# A nanobody against the ATP synthase epsilon chain

Start with a glutamate. It sits on a β-strand of our target, the ATP synthase epsilon chain from Alphaproteobacteria, offering a negative charge beside a stretch of glutamine, valine and leucine side chains. Facing that surface is a nanobody of 114 residues. Every structure and binding effect we will see is computed, and nothing has been measured.

Here is the target: MLKEMSDHHLSLQLVSPNQDFFEGIIDMVVLPGEDGDFSVLPEHAPIITYLRPGKITIIEEKNKEHIYFVGSGFVKVEKNNCQVLVDYIKKSSDFNIEISRQELSKLLTEIEKESDQTQLKSLLEKKEILEEEVSFLESMK

And here is the starting nanobody: QVQLVESGGGLVQAEGSLRLSCLVSGDVDSLNNMGWYRQAPGKQREFVARIFMEVFIKYADSVRGRFTISKDNSKKTLYLQMGSLQPEDTAVYYCRLFYGRVYWGQGTQVTVSS

The predicted pose of the binder on its target:
């Protein structure tokens, strides 16, 4: 059966500066919104919002899943069209969880030692991203 | 039914300029994911330039600084301004639109002579 474009199908375009990652018809995408993960399905209300670094889950027909880690970006949803632009897109195979855990541990030590408020804010932002990365990798085990 | 029609190709001398156009027809209300690709004889189709979500423009390294992609939403037309053309730019140039699925034009020939 050929998949028809209709008002109950969602079109997704997932793009980063280095490469186009996904273009196609999907059943649902779960996105890392600033206020928490949210799902976009066909006939979702229009929205434009920022995305935090985190996991993206793309569900195609027959429950075929694609799971990636994305950097910061934004999403625009309109008329069953979901357009996502993010800083980078990586697969779980692009990481080594032990290295990521080691980097997080090192960063936590740096945070404990840092007294400059500007530097501390930068380190805390990196910590948040790295915690999301480790969480993503642990969920893929 | 969605169609893409390229025009503006032709024969031009090295260091010359051309402007390609791609007219989008049919039930399309967004030109937010479009690009140009090219295919030289005996080679694979290659990326040239892309515009995405009004704000993201990307060029292949080989054309950066010489080519400019743009669009006119009211005319449903994508453009490629090509300057400082070289013989290596000789190819069939294709317009690409993603709107639910991928659409390609028939292509327009660009030939750059020495």
């Amino acid at each position: 059966m050929l998949k028809e474009m209709s008002d109950h199908h969602l079109s997704l375009q997932l793009v980063s500066p280095n490469q186009d990652f996904f273009e196609g018809i999907i059943d649902m995408v779960v996105l890392p919104g600033e206020d928490g993960d949210f799902s976009v399905l066909p006939e979702h209300a229009p929205i434009i919002t920022y995305l935090r670094p985190g996991k993206i889950t793309i569900i195609e027909e027959k429950n075929k899943e694609h799971i990636y880690f994305v950097g910061s970006g934004f999403v625009k949803v309109e008329k069953n069209n979901c357009q996502v632009l993010v800083d980078y897109i990586k697969k779980s195979s692009d990481f080594n969880i032990e290295i990521s855990r080691q980097e997080l541990s090192k960063l936590l030590t740096e945070i404990e030692k840092e007294s400059d408020q500007t530097q501390l804010k930068s380190l805390l932002e990196k910590k948040e991203i790295l915690e999301e990365e480790v969480s993503f990798l642990e969920s893929m085990k | 039914q969605v169609q893409l029609v390229e025009s503006g190709g032709g024969l031009v001398q090295a260091e010359g300029s051309l402007r390609l156009s791609c007219l989008v027809s049919g039930d399309v209300d967004s030109l937010n994911n479009m690009g140009w690709y090219r295919q030289a004889p005996g080679k694979q189709r290659e990326f040239v330039a892309r515009i995405f979500m009004e704000v993201f423009i990307k060029y292949a390294d080989s054309v950066r600084g010489r080519f400019t992609i743009s669009k006119d939403n009211s005319k449903k037309t994508l453009y490629l301004q090509m300057g400082s053309l070289q013989p290596e730019d000789t190819a069939v140039y294709y317009c690409r639109l993603f709107y639910g699925r991928v659409y390609w034009g028939q292509g327009t020939q660009v030939t750059v002579s020495s």

Numbering runs sequentially along each chain, with no antibody scheme. Our glutamate is the target's E23, and the binder meets it with N33 from CDR1, R50 from CDR2, and R96 and F98 from CDR3. Each trial is compared with the baseline, the best design so far. Replacements are always in the binder, and the residues they touch are always the target's.

## Trial 1: R50Y and K58Y

We begin in CDR2, where R50 forms salt bridges with D20 and E23, and K58 hydrogen-bonds to the backbone of P17 and N18. Both become tyrosine. The predicted effect is strongly negative, and the complex cannot be modelled reliably. Removing positive charge opposite acidic residues is a plausible cause.

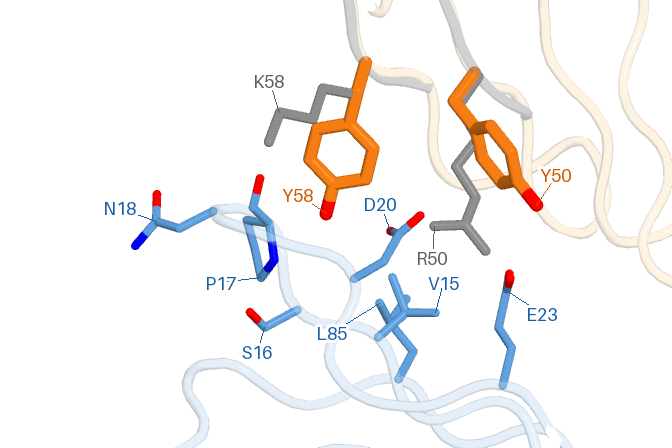
R50Y and K58Y overlaid on the earlier pose near D20, E23, P17 and N18, with old side chains gray, new ones orange and target residues blue. Throughout, dashed lines are the polar contacts of just the one model drawn; the text counts only contacts that most of the models share.

## Trial 2: R96F and R101H

In CDR3, R96 pairs its charge with E23, while R101 has no lasting partner. With phenylalanine and histidine there, we get a large negative predicted effect and no trustworthy pose. The salt bridge is the likelier loss, since phenylalanine offers a carboxylate neither charge nor a hydrogen-bond donor.

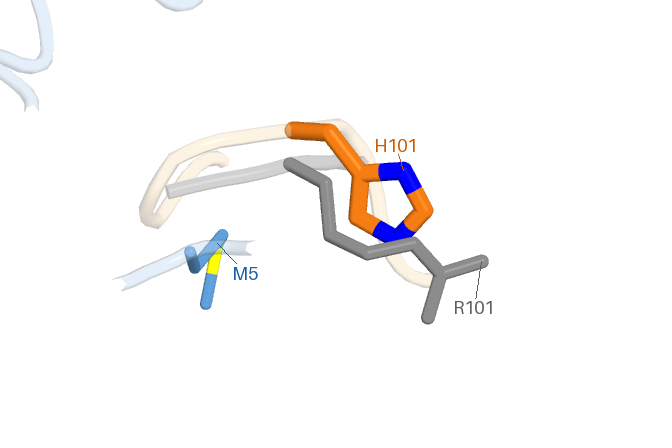
R101H overlaid on the earlier pose, near the target's M5.

## Trial 3: F98Y and G100H

Still in CDR3, F98 rests against Q13, E23 and G24, and G100 only grazes M5, S11 and I25. They become tyrosine and histidine. The predicted effect is positive.

Y98 still lies against Q13 and E23, and adds hydrogen bonds to S11 and the G24 backbone. H100 reaches S6, S11, N80 and N81 and bonds to the K79 backbone. Elsewhere, the binder's K58 loses its backbone bonds. Rings with polar groups seem to suit this polar edge, though we cannot divide the credit. This is our new baseline.

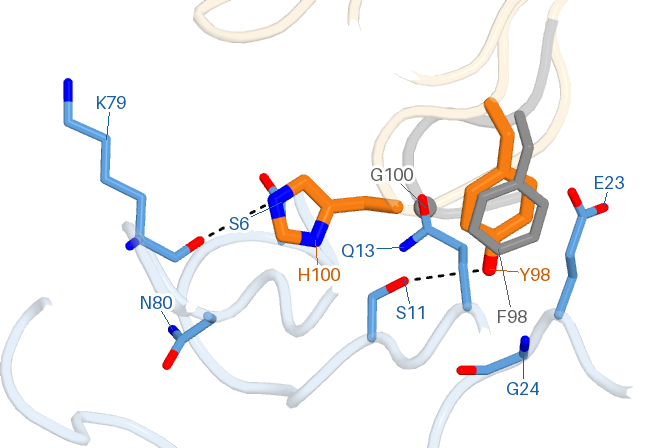
F98Y and G100H among the target's S6, S11, Q13, E23, G24, K79 and N80.

## Trial 4: F52R and R101E

F52, in CDR2, lies across Q13, V15, Q83, V84 and L85. We make it arginine and reverse the charge of the unengaged R101. Here the predicted effect is sharply negative, and the binder's placement becomes uncertain. A charge probably sits badly on that largely hydrophobic patch.

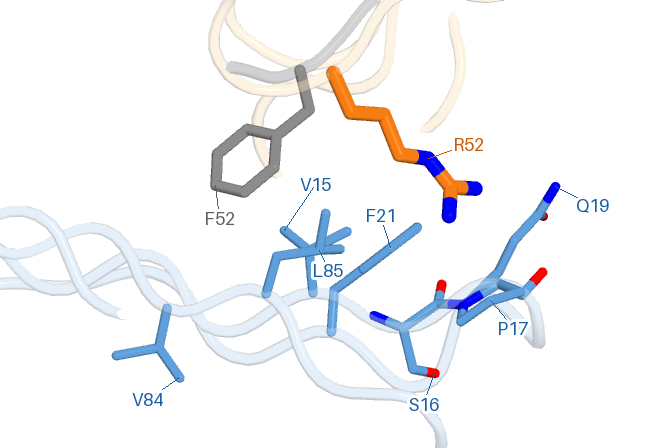
F52R with the target's V15, P17, F21, V84 and L85.

## Trial 5: N32R and M53W

N32 in CDR1 brushes K76 and Q83, and M53 in CDR2 leans on F74, K76 and Q83. Arginine and tryptophan bring a heavily negative predicted effect, with no dependable pose. Both are bulkier, so crowding is possible, as is repulsion between the arginine and the target's K76.

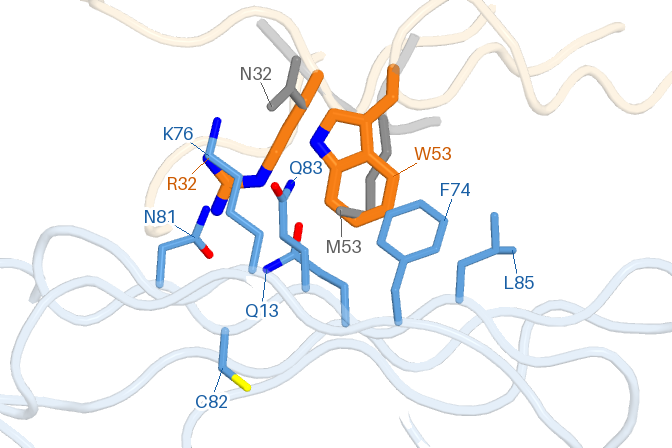
N32R and M53W overlaid on the earlier pose, near F74, K76 and Q83.

## Trial 6: D29N and F52A

D29, in CDR1, has a salt bridge with K79. We neutralize it and shorten F52, over V15 and L85, to alanine. The predicted effect is negative and large, and no clear binding mode emerges. A charge pair and a broad packing surface go together, so either could be responsible.

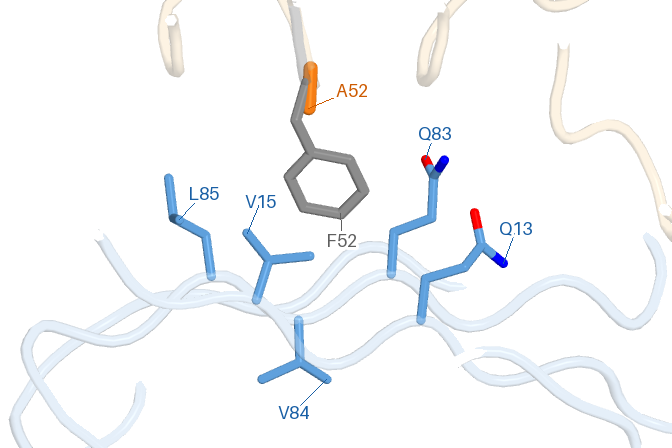
F52A overlaid on the earlier pose, facing Q13, V15, Q83, V84 and L85.

## Trial 7: N33E and Y98T

N33 hydrogen-bonds to Q13 and E23, and Y98 covers those same residues. What do glutamate and threonine do? Their predicted effect is strongly negative, leaving the complex unresolved. Glutamate would put like charges together at E23, and threonine probably lacks the tyrosine's reach.

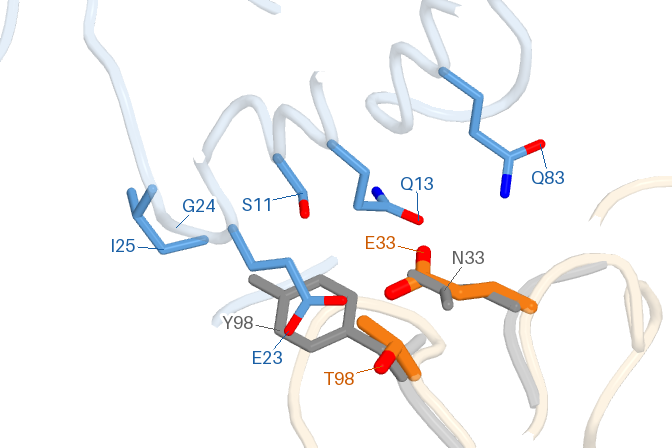
N33E and Y98T overlaid on the earlier pose, near S11, Q13, E23 and G24.

## Trial 8: F52Y and Y98D

Now F52, on the V15 patch, gains a hydroxyl, and Y98, against Q13 and E23, becomes aspartate. A large negative predicted effect follows, without a credible pose. An acid beside E23 could account for this, so we learn little about tyrosine at 52 by itself.

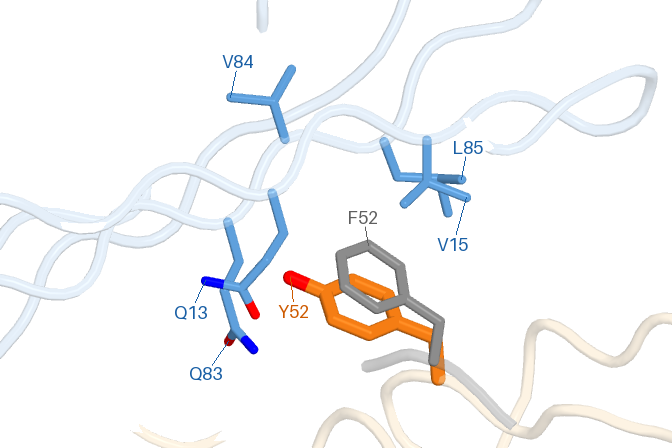
F52Y overlaid on the earlier pose, over Q13, V15, Q83, V84 and L85.

## Trial 9: S30T and F52A

S30, in CDR1, lightly touches N81 and Q83. It becomes threonine, while F52 gives up its ring over V15 and L85. The predicted effect is severely negative, and the docking is unreliable. F52A has now fared poorly with different mild partners, which points toward the missing ring.

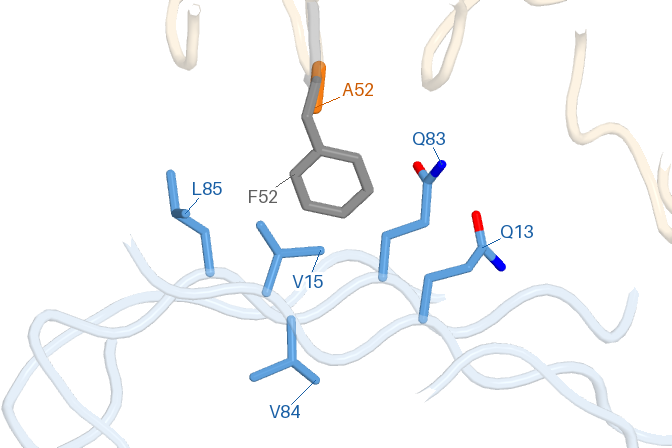
F52A overlaid on the earlier pose, opposite the target's V15, V84 and L85.

## Trial 10: N33V and F56S

Valine replaces N33, the partner of Q13 and E23, and serine replaces F56, which lies on V15, P17 and L85 from CDR2. For this pair the predicted effect is strongly negative, with no settled pose. Valine cannot supply the asparagine's hydrogen bonds and serine offers less surface; either might matter.

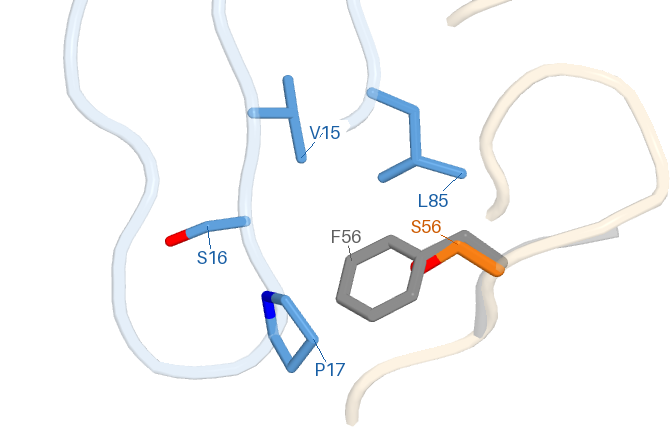
F56S overlaid on the earlier pose, beside V15, S16, P17 and L85.

## Trial 11: V55L and Y98H

V55, in CDR2, just reaches F74 and L85. It grows to leucine, while Y98, bonded to S11 and the G24 backbone, becomes histidine. We see a large negative predicted effect and an uncertain complex. Perhaps the shorter ring cannot span the tyrosine's contacts, though the leucine may also contribute.

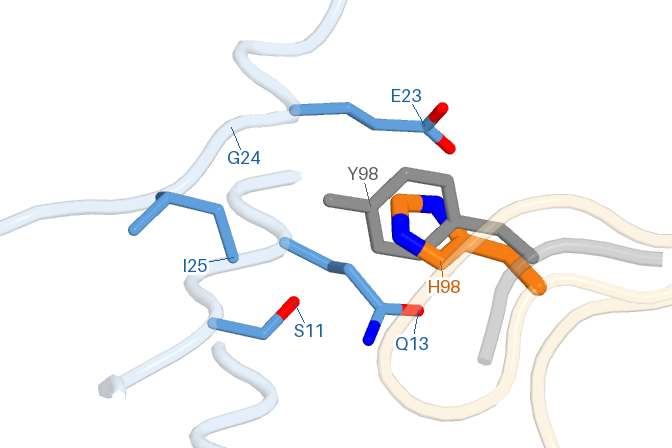
Y98H with the target's S11, Q13, E23, G24 and I25.

## Trial 12: R96K and Y98H

R96 and Y98 both contact E23, and here they become lysine and histidine. The predicted effect is deeply negative, and no pose is convincing. Keeping the charge at 96 is not enough in this pairing, possibly because both side chains at E23 change shape at once.

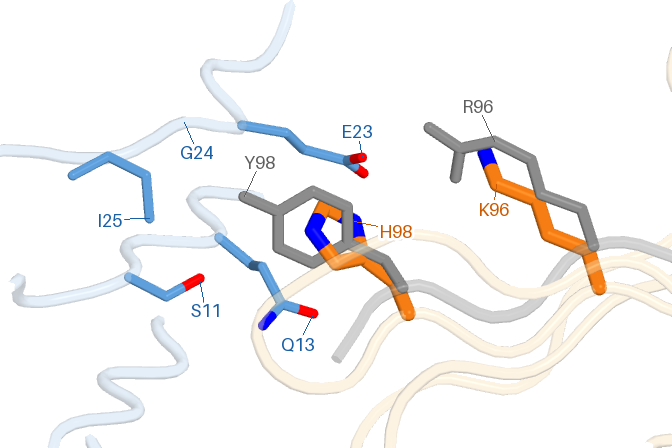
Y98H, from the variant also carrying R96K, near S11, Q13, E23 and G24.

## Trial 13: F56S and K58R

F56 covers V15, P17 and L85, while K58 now only skims P17 and Q19. With serine and arginine, the predicted effect is positive.

S56 keeps contact with L85 alone. R58 lies against N18 and forms a salt bridge with D20, which probably outweighs the lost packing. Elsewhere in the binder, Y99 meets N81, and R50 loses its bridge to E23. Since F56S is tolerated here, suspicion in trial 10 shifts toward N33V. Both replacements join the baseline.

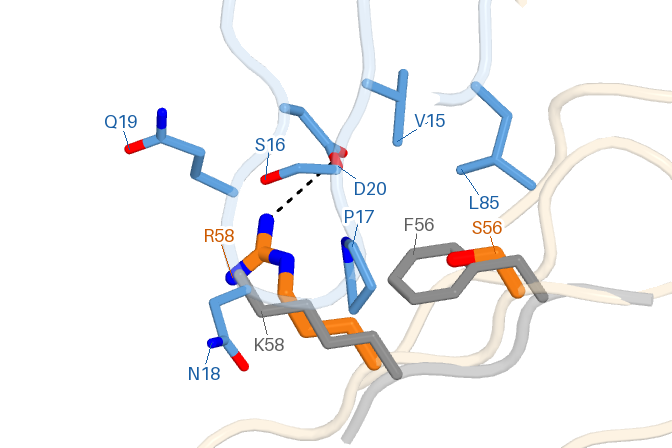
F56S and K58R with the target's V15, P17, N18, D20 and L85.

## Trial 14: D29S and Y98H

D29 is paired with K79, and Y98 lies on Q13 and E23, bonding to the G24 backbone. Serine and histidine have a strongly negative predicted effect.

This time we have a pose to inspect. S29 loses the salt bridge and hardly meets E78 or K79. H98 keeps the packing but trades the G24 bond for one to E23. The binder's M53 also leaves K76, and its H100 leaves N81. These losses probably add up.

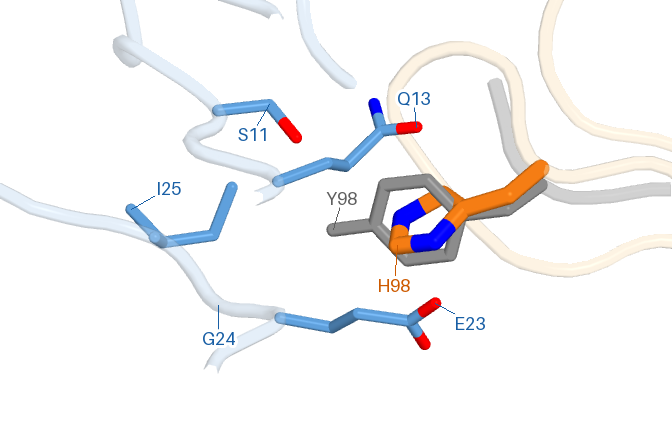
Y98H beside the target's Q13, E23 and G24, with S11 and I25 nearby.

## Trial 15: D29S and H100G

D29, the partner of K79, again becomes serine. H100, which bonds to S11 and the K79 backbone and touches N80 and N81, returns to glycine. The predicted effect is negative.

S29 still touches K79, without a charge pair. G100 makes only glancing contacts, and the binder's Y99 loses N81. The histidine appears useful, although D29S prevents a clean test.

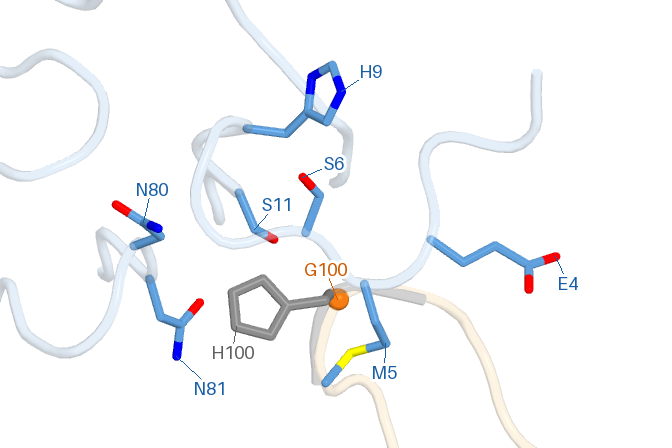
H100G near the target's M5, S6, S11, N80 and N81.

## Trial 16: M53L and Y99D

M53 sits against F74, K76 and Q83, and Y99, in CDR3, against N81. Leucine and aspartate give a positive predicted effect.

L53 keeps the methionine's partners, and D99 hydrogen-bonds to N81. Elsewhere, the binder's S30 bonds to Q83, its F52 packs against V84 and its V55 against F74, while its D29 loses the K79 salt bridge and its H100 leaves N81. A snugger fit along these strands may explain the gain, but neither replacement is isolated. We carry both forward.

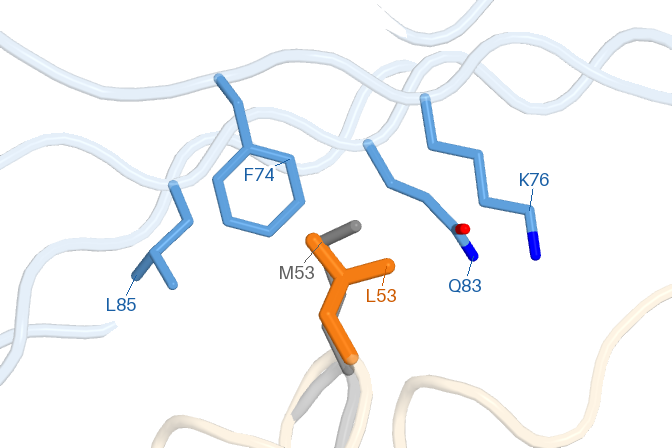
M53L against the target's F74, K76, Q83 and L85.

## Trial 17: Y98H and R101V

Y98 lies on S11, Q13 and E23 and bonds to the G24 backbone, while R101 remains free. With histidine and valine, the predicted effect comes out negative.

H98 bonds to E23 but gives up S11 and G24, and the binder's N33 loses its own bond to E23. V101 picks up L2, and the binder's R58 touches Q19, apparently without making up the difference. Every variant with H98 has fallen behind, suggesting that tyrosine's reach matters.

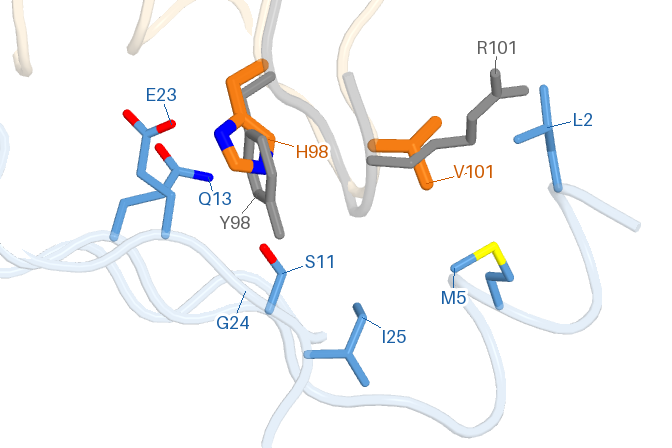
Y98H and R101V with the target's L2, M5, S11, Q13, E23 and G24.

## Trial 18: F52L and L53K

F52 spans Q13, V15 and Q83 through L85, and L53 rests on F74, K76 and Q83. Leucine and lysine produce a large negative predicted effect, and the binder has no reliable placement. Leucine may cover too little surface, and lysine would bring a like charge toward K76.

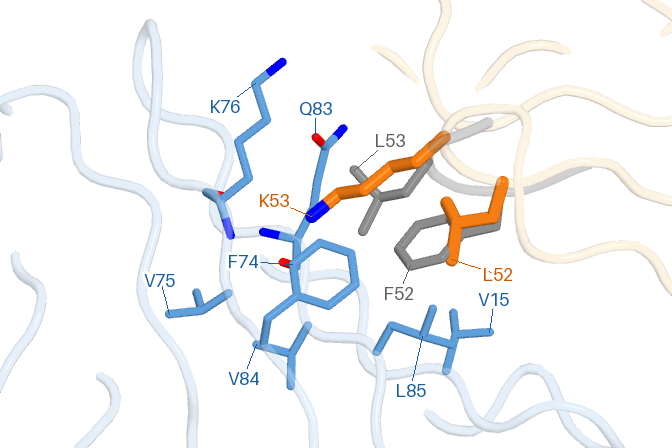
F52L and L53K overlaid on the earlier pose, near V15, F74, K76, Q83 and L85.

## The resulting design

The best design is the one from trial 16, carrying M53L, F56S, K58R, F98Y, Y99D and G100H. Its interface is modelled with confidence, and it is predicted to bind far better than the start.

Its sequence is: QVQLVESGGGLVQAEGSLRLSCLVSGDVDSLNNMGWYRQAPGKQREFVARIFLEVSIRYADSVRGRFTISKDNSKKTLYLQMGSLQPEDTAVYYCRLYDHRVYWGQGTQVTVSS

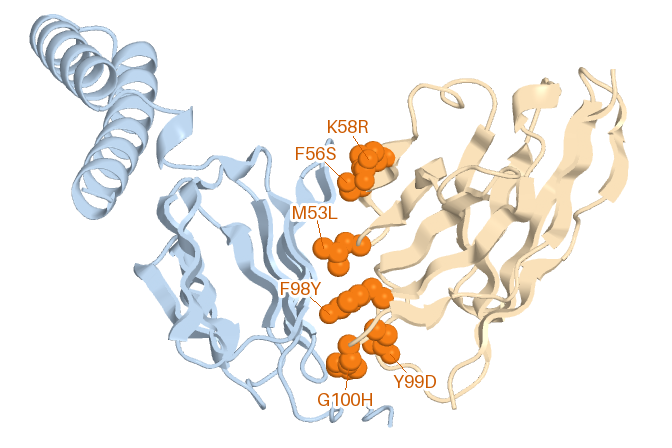
The final complex, target pale blue and binder pale orange, with side chains changed from the start as orange spheres.

## What this target wants

Replacements always came in pairs, so these preferences are inferences. Around the target's E23 and D20, the predictions favor positive charge and hydrogen-bond donors from the binder: R96 and N33 at E23, and R50 and R58 at D20.

Over the target's V15, V84 and L85, they favor phenylalanine at binder position 52, with leucine at 53 against F74. Position 56 can be small, at least alongside R58.

Along the polar edge, they favor tyrosine at binder position 98, reaching the G24 backbone, histidine at 100, reaching the K79 backbone, and aspartate at 99, bonding to N81. The binder's D29 stays against K79, though that salt bridge appears dispensable.

They argue against acids beside E23, against shrinking the binder's F52 or Y98, and against bulky or positively charged additions near the target's K76.